The target is the redox-sensitive transcriptional activator SoxR from Nocardia.

Target sequence: MTAHRTDELTIGELARRSGVSTSALRFYERQGLLTSRRTGGNQRRYPDTALGDIAFIRAAQRLGIALGPIREVLALVPPGTAGTPQVWARASACWRADLDARAARLTGLREQLAECAECDCPSLTRCTLVRSAE

Starting minibinder sequence: MDEEEYEEMLESVKNLAKKIEKKLKEILKAKGSAEKAKILEEGTDIMKELDDLFEKHGIDVDADTEDEKEKELIKIKLKMDNIFAKMMEQLQ

This is the structural model for those sequences.
């Protein structure tokens, strides 16, 4: 007969099952990506849903995604669902679109610098490059 | 914790501390987020070994202990945790 209570994990159990260190879990908690409950002995406890969230965080970090965008996705989905292929596909598509937009902006700046090298601009404070980056 | 167990664990912990310190230097010099993420993964492996070592010896870093040898080992782990946190911040 299967127990019907939500199981809670110790920090060690969560680390082992999620494939990260306890140090990483403490860091995620400090950064607002993970929430624990404390026992009377000051020991951390985590719900099973944390496993999915950590899988998402770890995968995104391996790609170099900053913690802010990661936190934003975690805030938009039910706990433990961030690690699903559906959420990953949507998050990665959004991040790819953002990266494409940023790359286009940087390319535009590179082109404007090439144009400035060909003109006799006397001052950067009056340059369209500085104004258009706003 | 007996003296022989402590000495063996201390040597292992010090070796891992040297490894994580080296990884911090590497990630601080890395130029791309992909390279930094790879170095962070290597640091994660080191910290997981540290977790396994503490579990093997039954030492809980969050629990109060009166054992002076355990206190010293925990102090080193907390320093290593801070080093790893600095590595994690390199991907901010």
């Amino acid at each position: 007969m299967t127990a019907h209570r939500t199981d809670e994990l110790t920090i060690g159990e969560l680390a082992r099952r999620s494939g990260v260190s306890t140090s990483a879990l403490r860091f995620y908690e400090r950064q607002g990506l993970l929430t624990s409950r404390r026992t009377g002995g000051n020991q951390r406890r985590y719900p099973d849903t944390a496993l999915g969230d950590i899988a998402f965080i770890r995968a995104a970090q391996r790609l170099g995604i900053a913690l802010g965008p990661i936190r934003e996705v975690l805030a938009l989905v039910p706990p433990g669902t961030a690690g699903t292929p559906q959420v990953w596909a949507r998050a990665s598509a959004c991040w790819r679109a953002d990266l494409d937009a940023r790359a286009a902006r940087l390319t535009g700046l590179r082109e404007q610098l090439a144009e400035c090298a060909e003109c006799d601009c006397p001052s950067l404070t009056r340059c369209t490059l500085v104004r258009s980056a706003e | 914790m007996d003296e022989e167990e402590y000495e063996e664990m201390l040597e292992s912990v010090k070796n891992l501390a040297k490894k994580i310190e080296k990884k911090l230097k590497e990630i601080l010099k890395a130029k791309g987020s992909a390279e930094k993420a790879k170095i962070l993964e290597e640091g994660t492996d080191i910290m997981k070994e540290l977790d396994d070592l503490f579990e093997k010896h039954g030492i809980d870093v969050d629990a109060d202990t009166e054992d002076e040898k355990e206190k010293e080992l925990i102090k080193i782990k907390l320093k290593m945790d801070n080093i790893f946190a600095k590595m994690m911040e390199q991907l901010q």

Every structure and binding outcome here comes from prediction, not measurement.

## Design 1: E41D/K48G/A85S

The binder's Glu41 forms a salt bridge with SoxR's Arg62, Lys48 lies along the target's Gly19–Ser21 loop, and Ala85 rests on target Phe27. Does E41D/K48G/A85S strengthen the binder's hold?

No, predicted binding weakens, so the starting design remains the template on which edits are made. Asp41 keeps the bridge and Ser85 adds a hydrogen bond to target Arg30, but Gly48 only grazes the loop. Lost packing there is a plausible cause, though the edits are not separated.

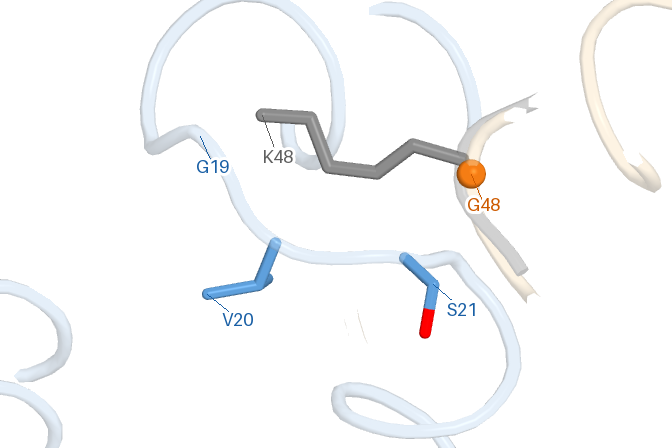
K48G beside target Gly19, Val20 and Ser21, with the old side chain gray, the new residue orange and the target's residues blue. Each close-up shows one of several predicted models, with close polar atoms joined by dashes; the text counts only contacts that most of the models share.

## Design 2: K48Q

Binder Lys48, on helix 2, also hydrogen-bonds to the backbone of target Gly19. Should we prioritize K48Q?

There is no particular reason to: predicted binding is about the same, and the template keeps lysine. Gln48 bonds to target Val20's backbone instead and still packs against the loop, suggesting that a neutral hydrogen-bond donor can serve here.

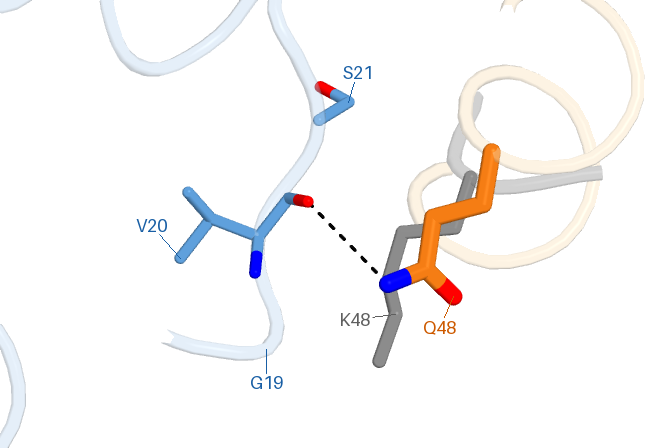
K48Q with target Gly19, Val20 and Ser21.

## Design 3: D51L

Further along helix 2, Asp51 hydrogen-bonds to both the backbone and side chain of target Thr22. Does D51L help, hurt or make no difference?

It hurts predicted binding badly and is dropped. The binder can no longer be placed reliably on SoxR, probably because leucine's side chain can make neither bond.

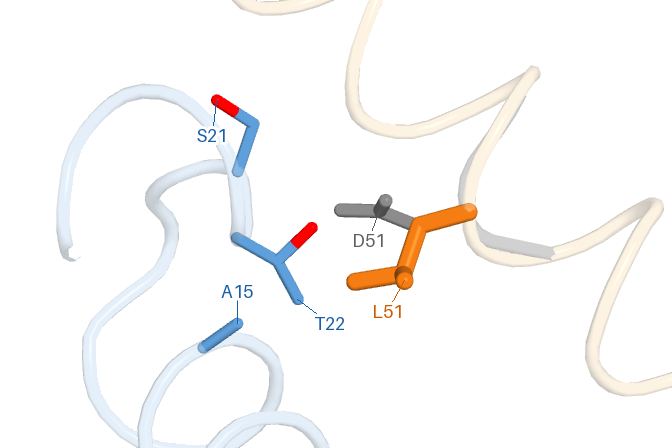
D51L laid onto the template's pose, with target Ala15, Ser21 and Thr22.

## Design 4: D60N

Asp60, in a binder loop, just brushes target Gln43. What is your verdict on D60N: tighter, looser or the same?

About the same, by prediction, so Asp60 stays. Asn60 makes equally faint contact, and charge seems to matter little at this edge.

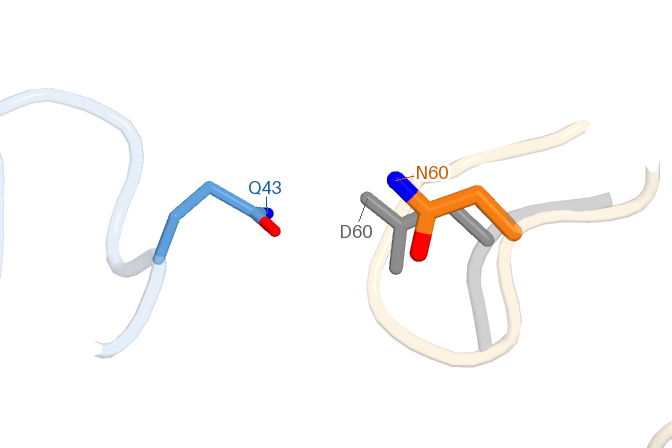
D60N beside target Gln43.

## Design 5: E41D

Return to Glu41 on binder helix 2 and its salt bridge with target Arg62. Does E41D alone strengthen the hold?

Yes, predicted binding improves, and this becomes the template. The shorter Asp41 hardly reaches Arg62, while binder Asp81 gains packing against target Ser23. That packing also appears with K48Q, without benefit, so the contacts do not explain the gain.

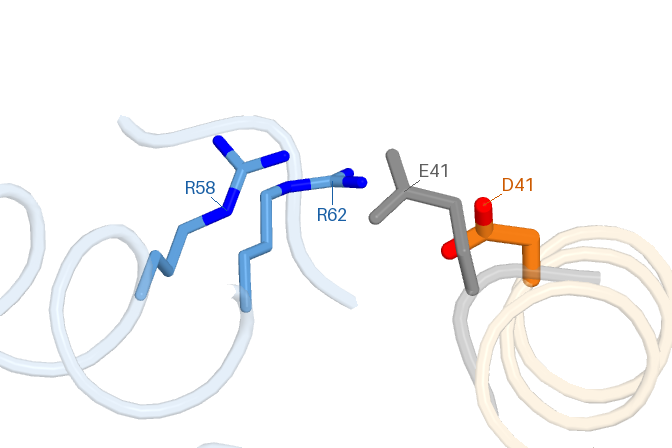
E41D with target Arg58 and Arg62.

## Design 6: D62M

The binder's loop residue Asp62 forms salt bridges with target Arg26 and Arg44. Should D62M go on our list of binders to make?

No, predicted binding falls, and the template stands. Met62 finds no lasting partner, and the hydrogen bonds from binder Asp60 to target Gln43 and binder Lys77 to target Thr22 disappear. Removing the charge likely unmoors the loop in this template.

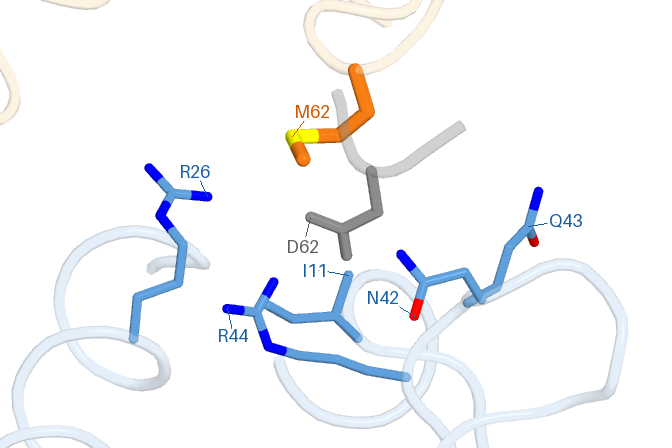
D62M with target residues including Arg26, Gln43 and Arg44.

## Design 7: E7I

Glu7, on binder helix 1, has no consistent contact with SoxR. How would you rate E7I: helpful, harmful or neutral?

Neutral in the prediction, and it is not kept. Ile7 is also out of contact, presumably why the change in chemistry goes unnoticed.

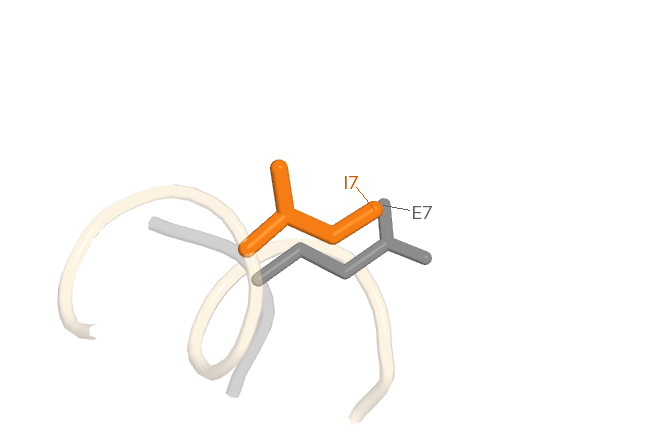
E7I, with no target residue near enough to draw.

## Design 8: D51Q

Binder Asp51 holds target Thr22 by backbone and side chain. Is binding tighter, looser or the same with D51Q?

It is predicted to be far looser, so aspartate stays. Gln51 retains the backbone bond and packing but loses the bond to the threonine's side chain. Polarity alone seems insufficient; length, charge or both may matter.

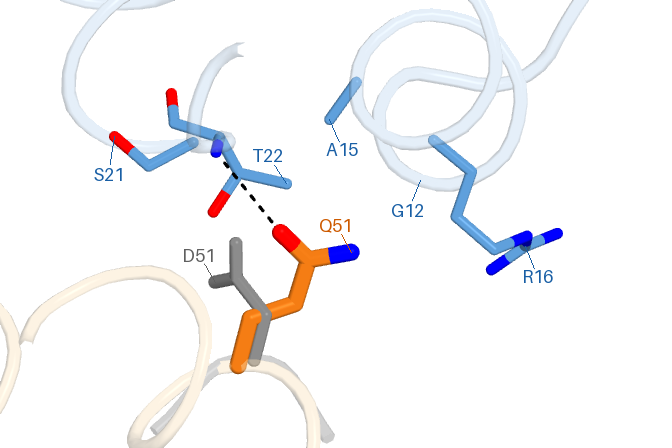
D51Q with target residues including Arg16, Ser21 and Thr22.

## Design 9: E89D

On binder helix 3, Glu89 leans against target Phe27. Does E89D strengthen the grip?

No, modelled binding weakens, and the edit is discarded. Asp89 has the same charge but scarcely meets the ring, suggesting that glutamate's contribution is its reach.

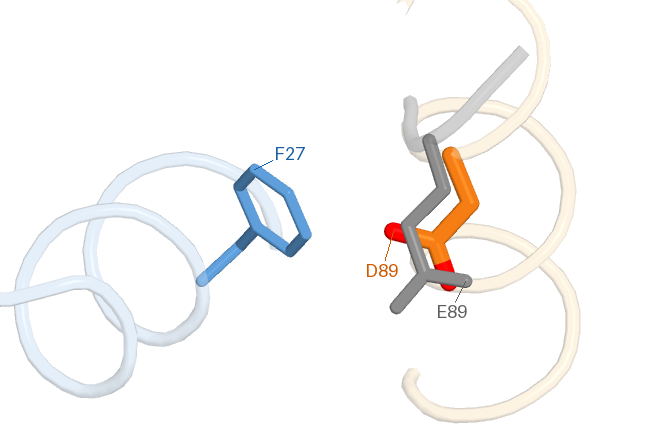
E89D beside target Phe27.

## Design 10: D51N

Asparagine is close in shape to binder Asp51, the hydrogen-bonding partner of target Thr22. Does D51N deserve priority?

No, predicted binding falls sharply, and the template is unchanged. No dependable bound arrangement emerges. Together with leucine and glutamine, this points to charge: Thr22 begins a target helix, where exposed backbone NH groups generally welcome a carboxylate.

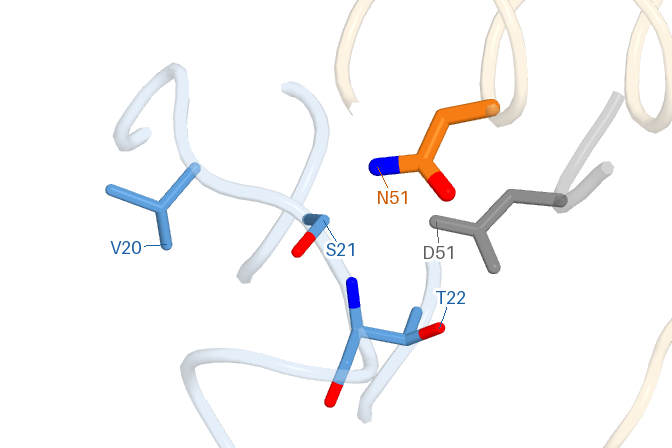
D51N with target Val20, Ser21 and Thr22.

## Design 11: A63E

Ala63, in the binder's loop, skims target Gly41 and Gln43. Does A63E help, hurt or do neither?

Neither, according to the prediction, so alanine stays. Glu63 gains a hydrogen bond to Gln43 while binder Asp60 loses its own, an exchange that may simply cancel out.

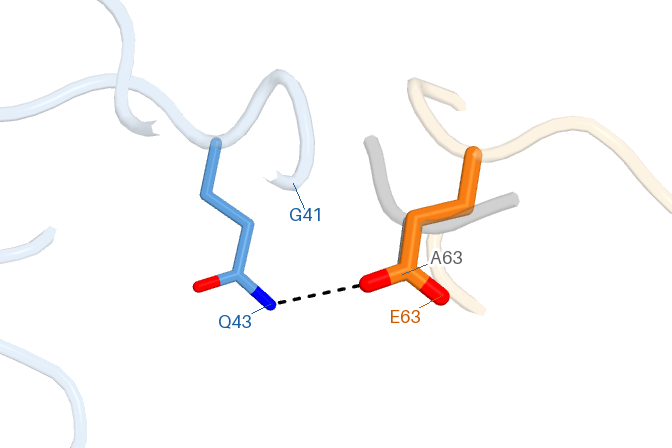
A63E with target Gly41 and Gln43.

## Design 12: K48E

In the current template, binder Lys48 packs against target Val20 and Ser21. Your verdict on K48E: tighter, looser or unchanged?

Much looser in the prediction, and lysine is retained. Glu48 keeps only the Ser21 contact. Since similarly sized glutamine is tolerated, the likely trouble is negative charge near the loop's backbone carbonyls, to which glutamate cannot donate a hydrogen bond.

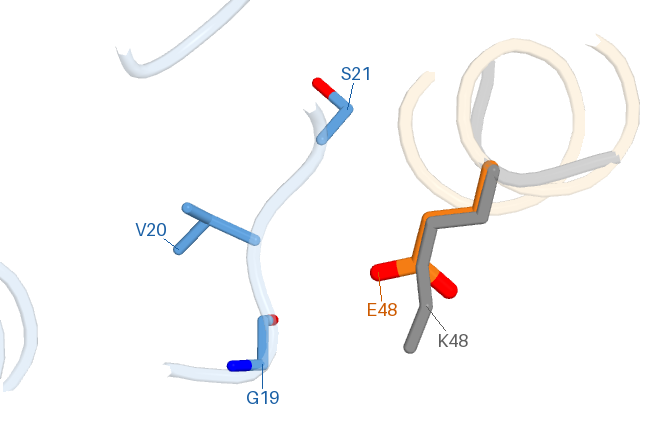
K48E with target Gly19, Val20 and Ser21.

## Design 13: E89W

Consider binder Glu89 again, resting on target Phe27. Does E89W give a stronger hold?

No, predicted binding stays roughly where it is, and Glu89 remains. Trp89 touches Phe27 and extends to target Gln31 and Leu67. Set beside E89D, this suggests that reaching the ring matters, while extra bulk adds little.

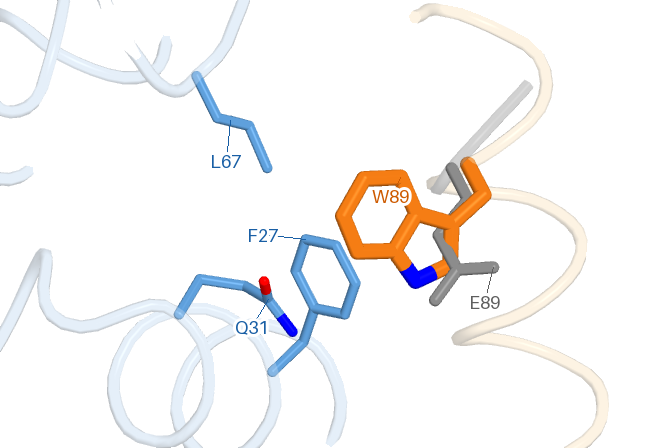
E89W with target Phe27, Gln31 and Leu67.

## Design 14: D51N/D81A/E89N

The binder's Asp51 bonds to target Thr22, its Asp81 bonds to target Ser23 and pairs with target Arg26, and its Glu89 meets target Phe27. Would you prioritize D51N/D81A/E89N?

Set it aside: predicted binding drops steeply. The complex cannot be modelled with confidence. D51N alone has that effect, so we learn little about the other two edits.

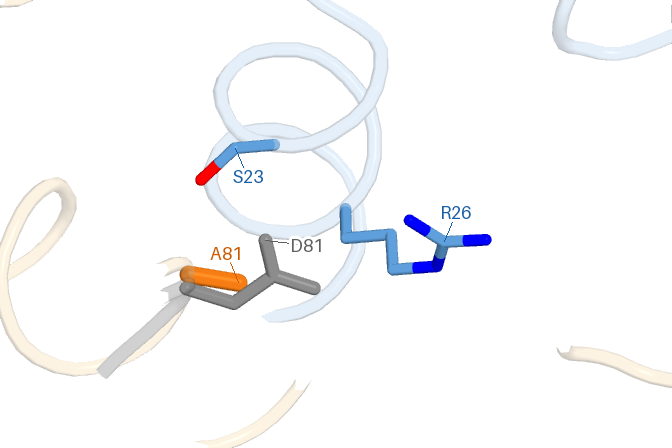
D81A laid onto the template's pose, with target Ser23 and Arg26.

## Design 15: D62M/K77Y/A85H

Binder Asp62 pairs with target Arg26 and Arg44. On binder helix 3, Lys77 bonds to target Thr22 while sitting near the like-charged Arg26, and Ala85 touches target Phe27. Is D62M/K77Y/A85H helpful, harmful or neutral?

Helpful: predicted binding rises, and all three edits enter the template. Met62 packs against Arg26, Tyr77 hydrogen-bonds to it, and His85 keeps Phe27 while bonding to target Ser23 and Arg30. Relieved repulsion and new hydrogen bonds may outweigh the lost salt bridges. D62M alone is unfavorable, so its companions probably compensate or change its setting, but no single edit can take the credit.

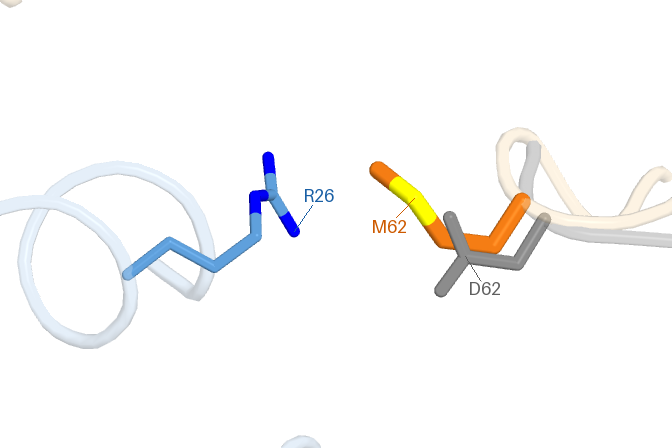
D62M beside target Arg26, with the earlier binder laid onto this design's pose.

## Design 16: T44I

Thr44, on binder helix 2, makes only glancing contact with target Gly19, Val20 and Ser21. Tighter, looser or the same with T44I?

Tighter, by prediction, and the edit is kept. Ile44 packs against target Val20 and Arg58, and binder Asp41 gains a salt bridge with Arg58. The larger, nonpolar side chain probably fills space that threonine leaves open.

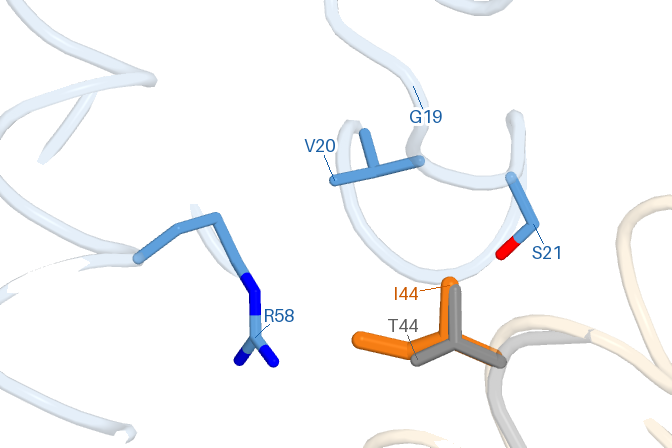
T44I with target Gly19, Val20, Ser21 and Arg58.

## What SoxR wants from a binder

The best design carries E41D/T44I/D62M/K77Y/A85H. Its interface is modelled with confidence, and its predicted binding is far better than the starting design's.

Final sequence: MDEEEYEEMLESVKNLAKKIEKKLKEILKAKGSAEKAKILDEGIDIMKELDDLFEKHGIDVMADTEDEKEKELIKIYLKMDNIFHKMMEQLQ

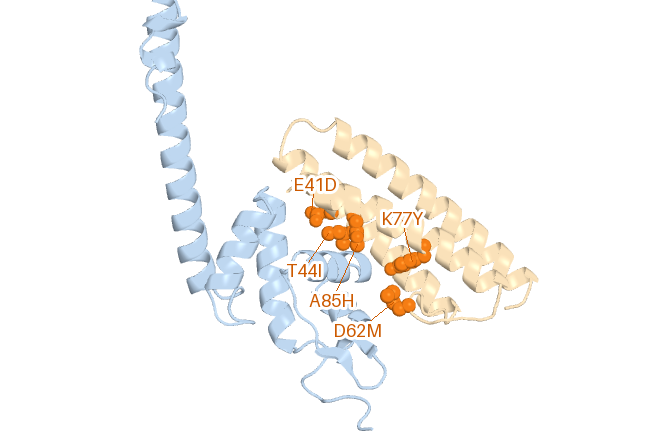
The whole final complex, with the target pale blue, the binder pale orange and the side chains that differ from the start as orange spheres.

On binder helix 2, the predictions most clearly favor Asp51 against target Thr22. They also favor a long hydrogen-bond donor, lysine or glutamine, at position 48, a hydrophobic isoleucine at 44 against target Val20, and a short acid at 41 near target Arg58 and Arg62.

On binder helix 3, they favor Tyr77 and His85 as hydrogen-bonding partners for the target's Thr22–Arg30 stretch, though only as a set with Met62. Position 89 appears to need enough length to reach target Phe27. Binder Asp81 pairs with target Arg26, while binder Phe84 and Met88 cover the target's Ala24, Phe27 and Tyr28 between them; none of these three is tested alone.

The predictions argue against neutral replacements for Asp51, glutamate at 48, shortening Glu89, and removing Asp62's salt bridges without accompanying changes. Added contacts do not guarantee a predicted gain, as Glu63 and Trp89 show.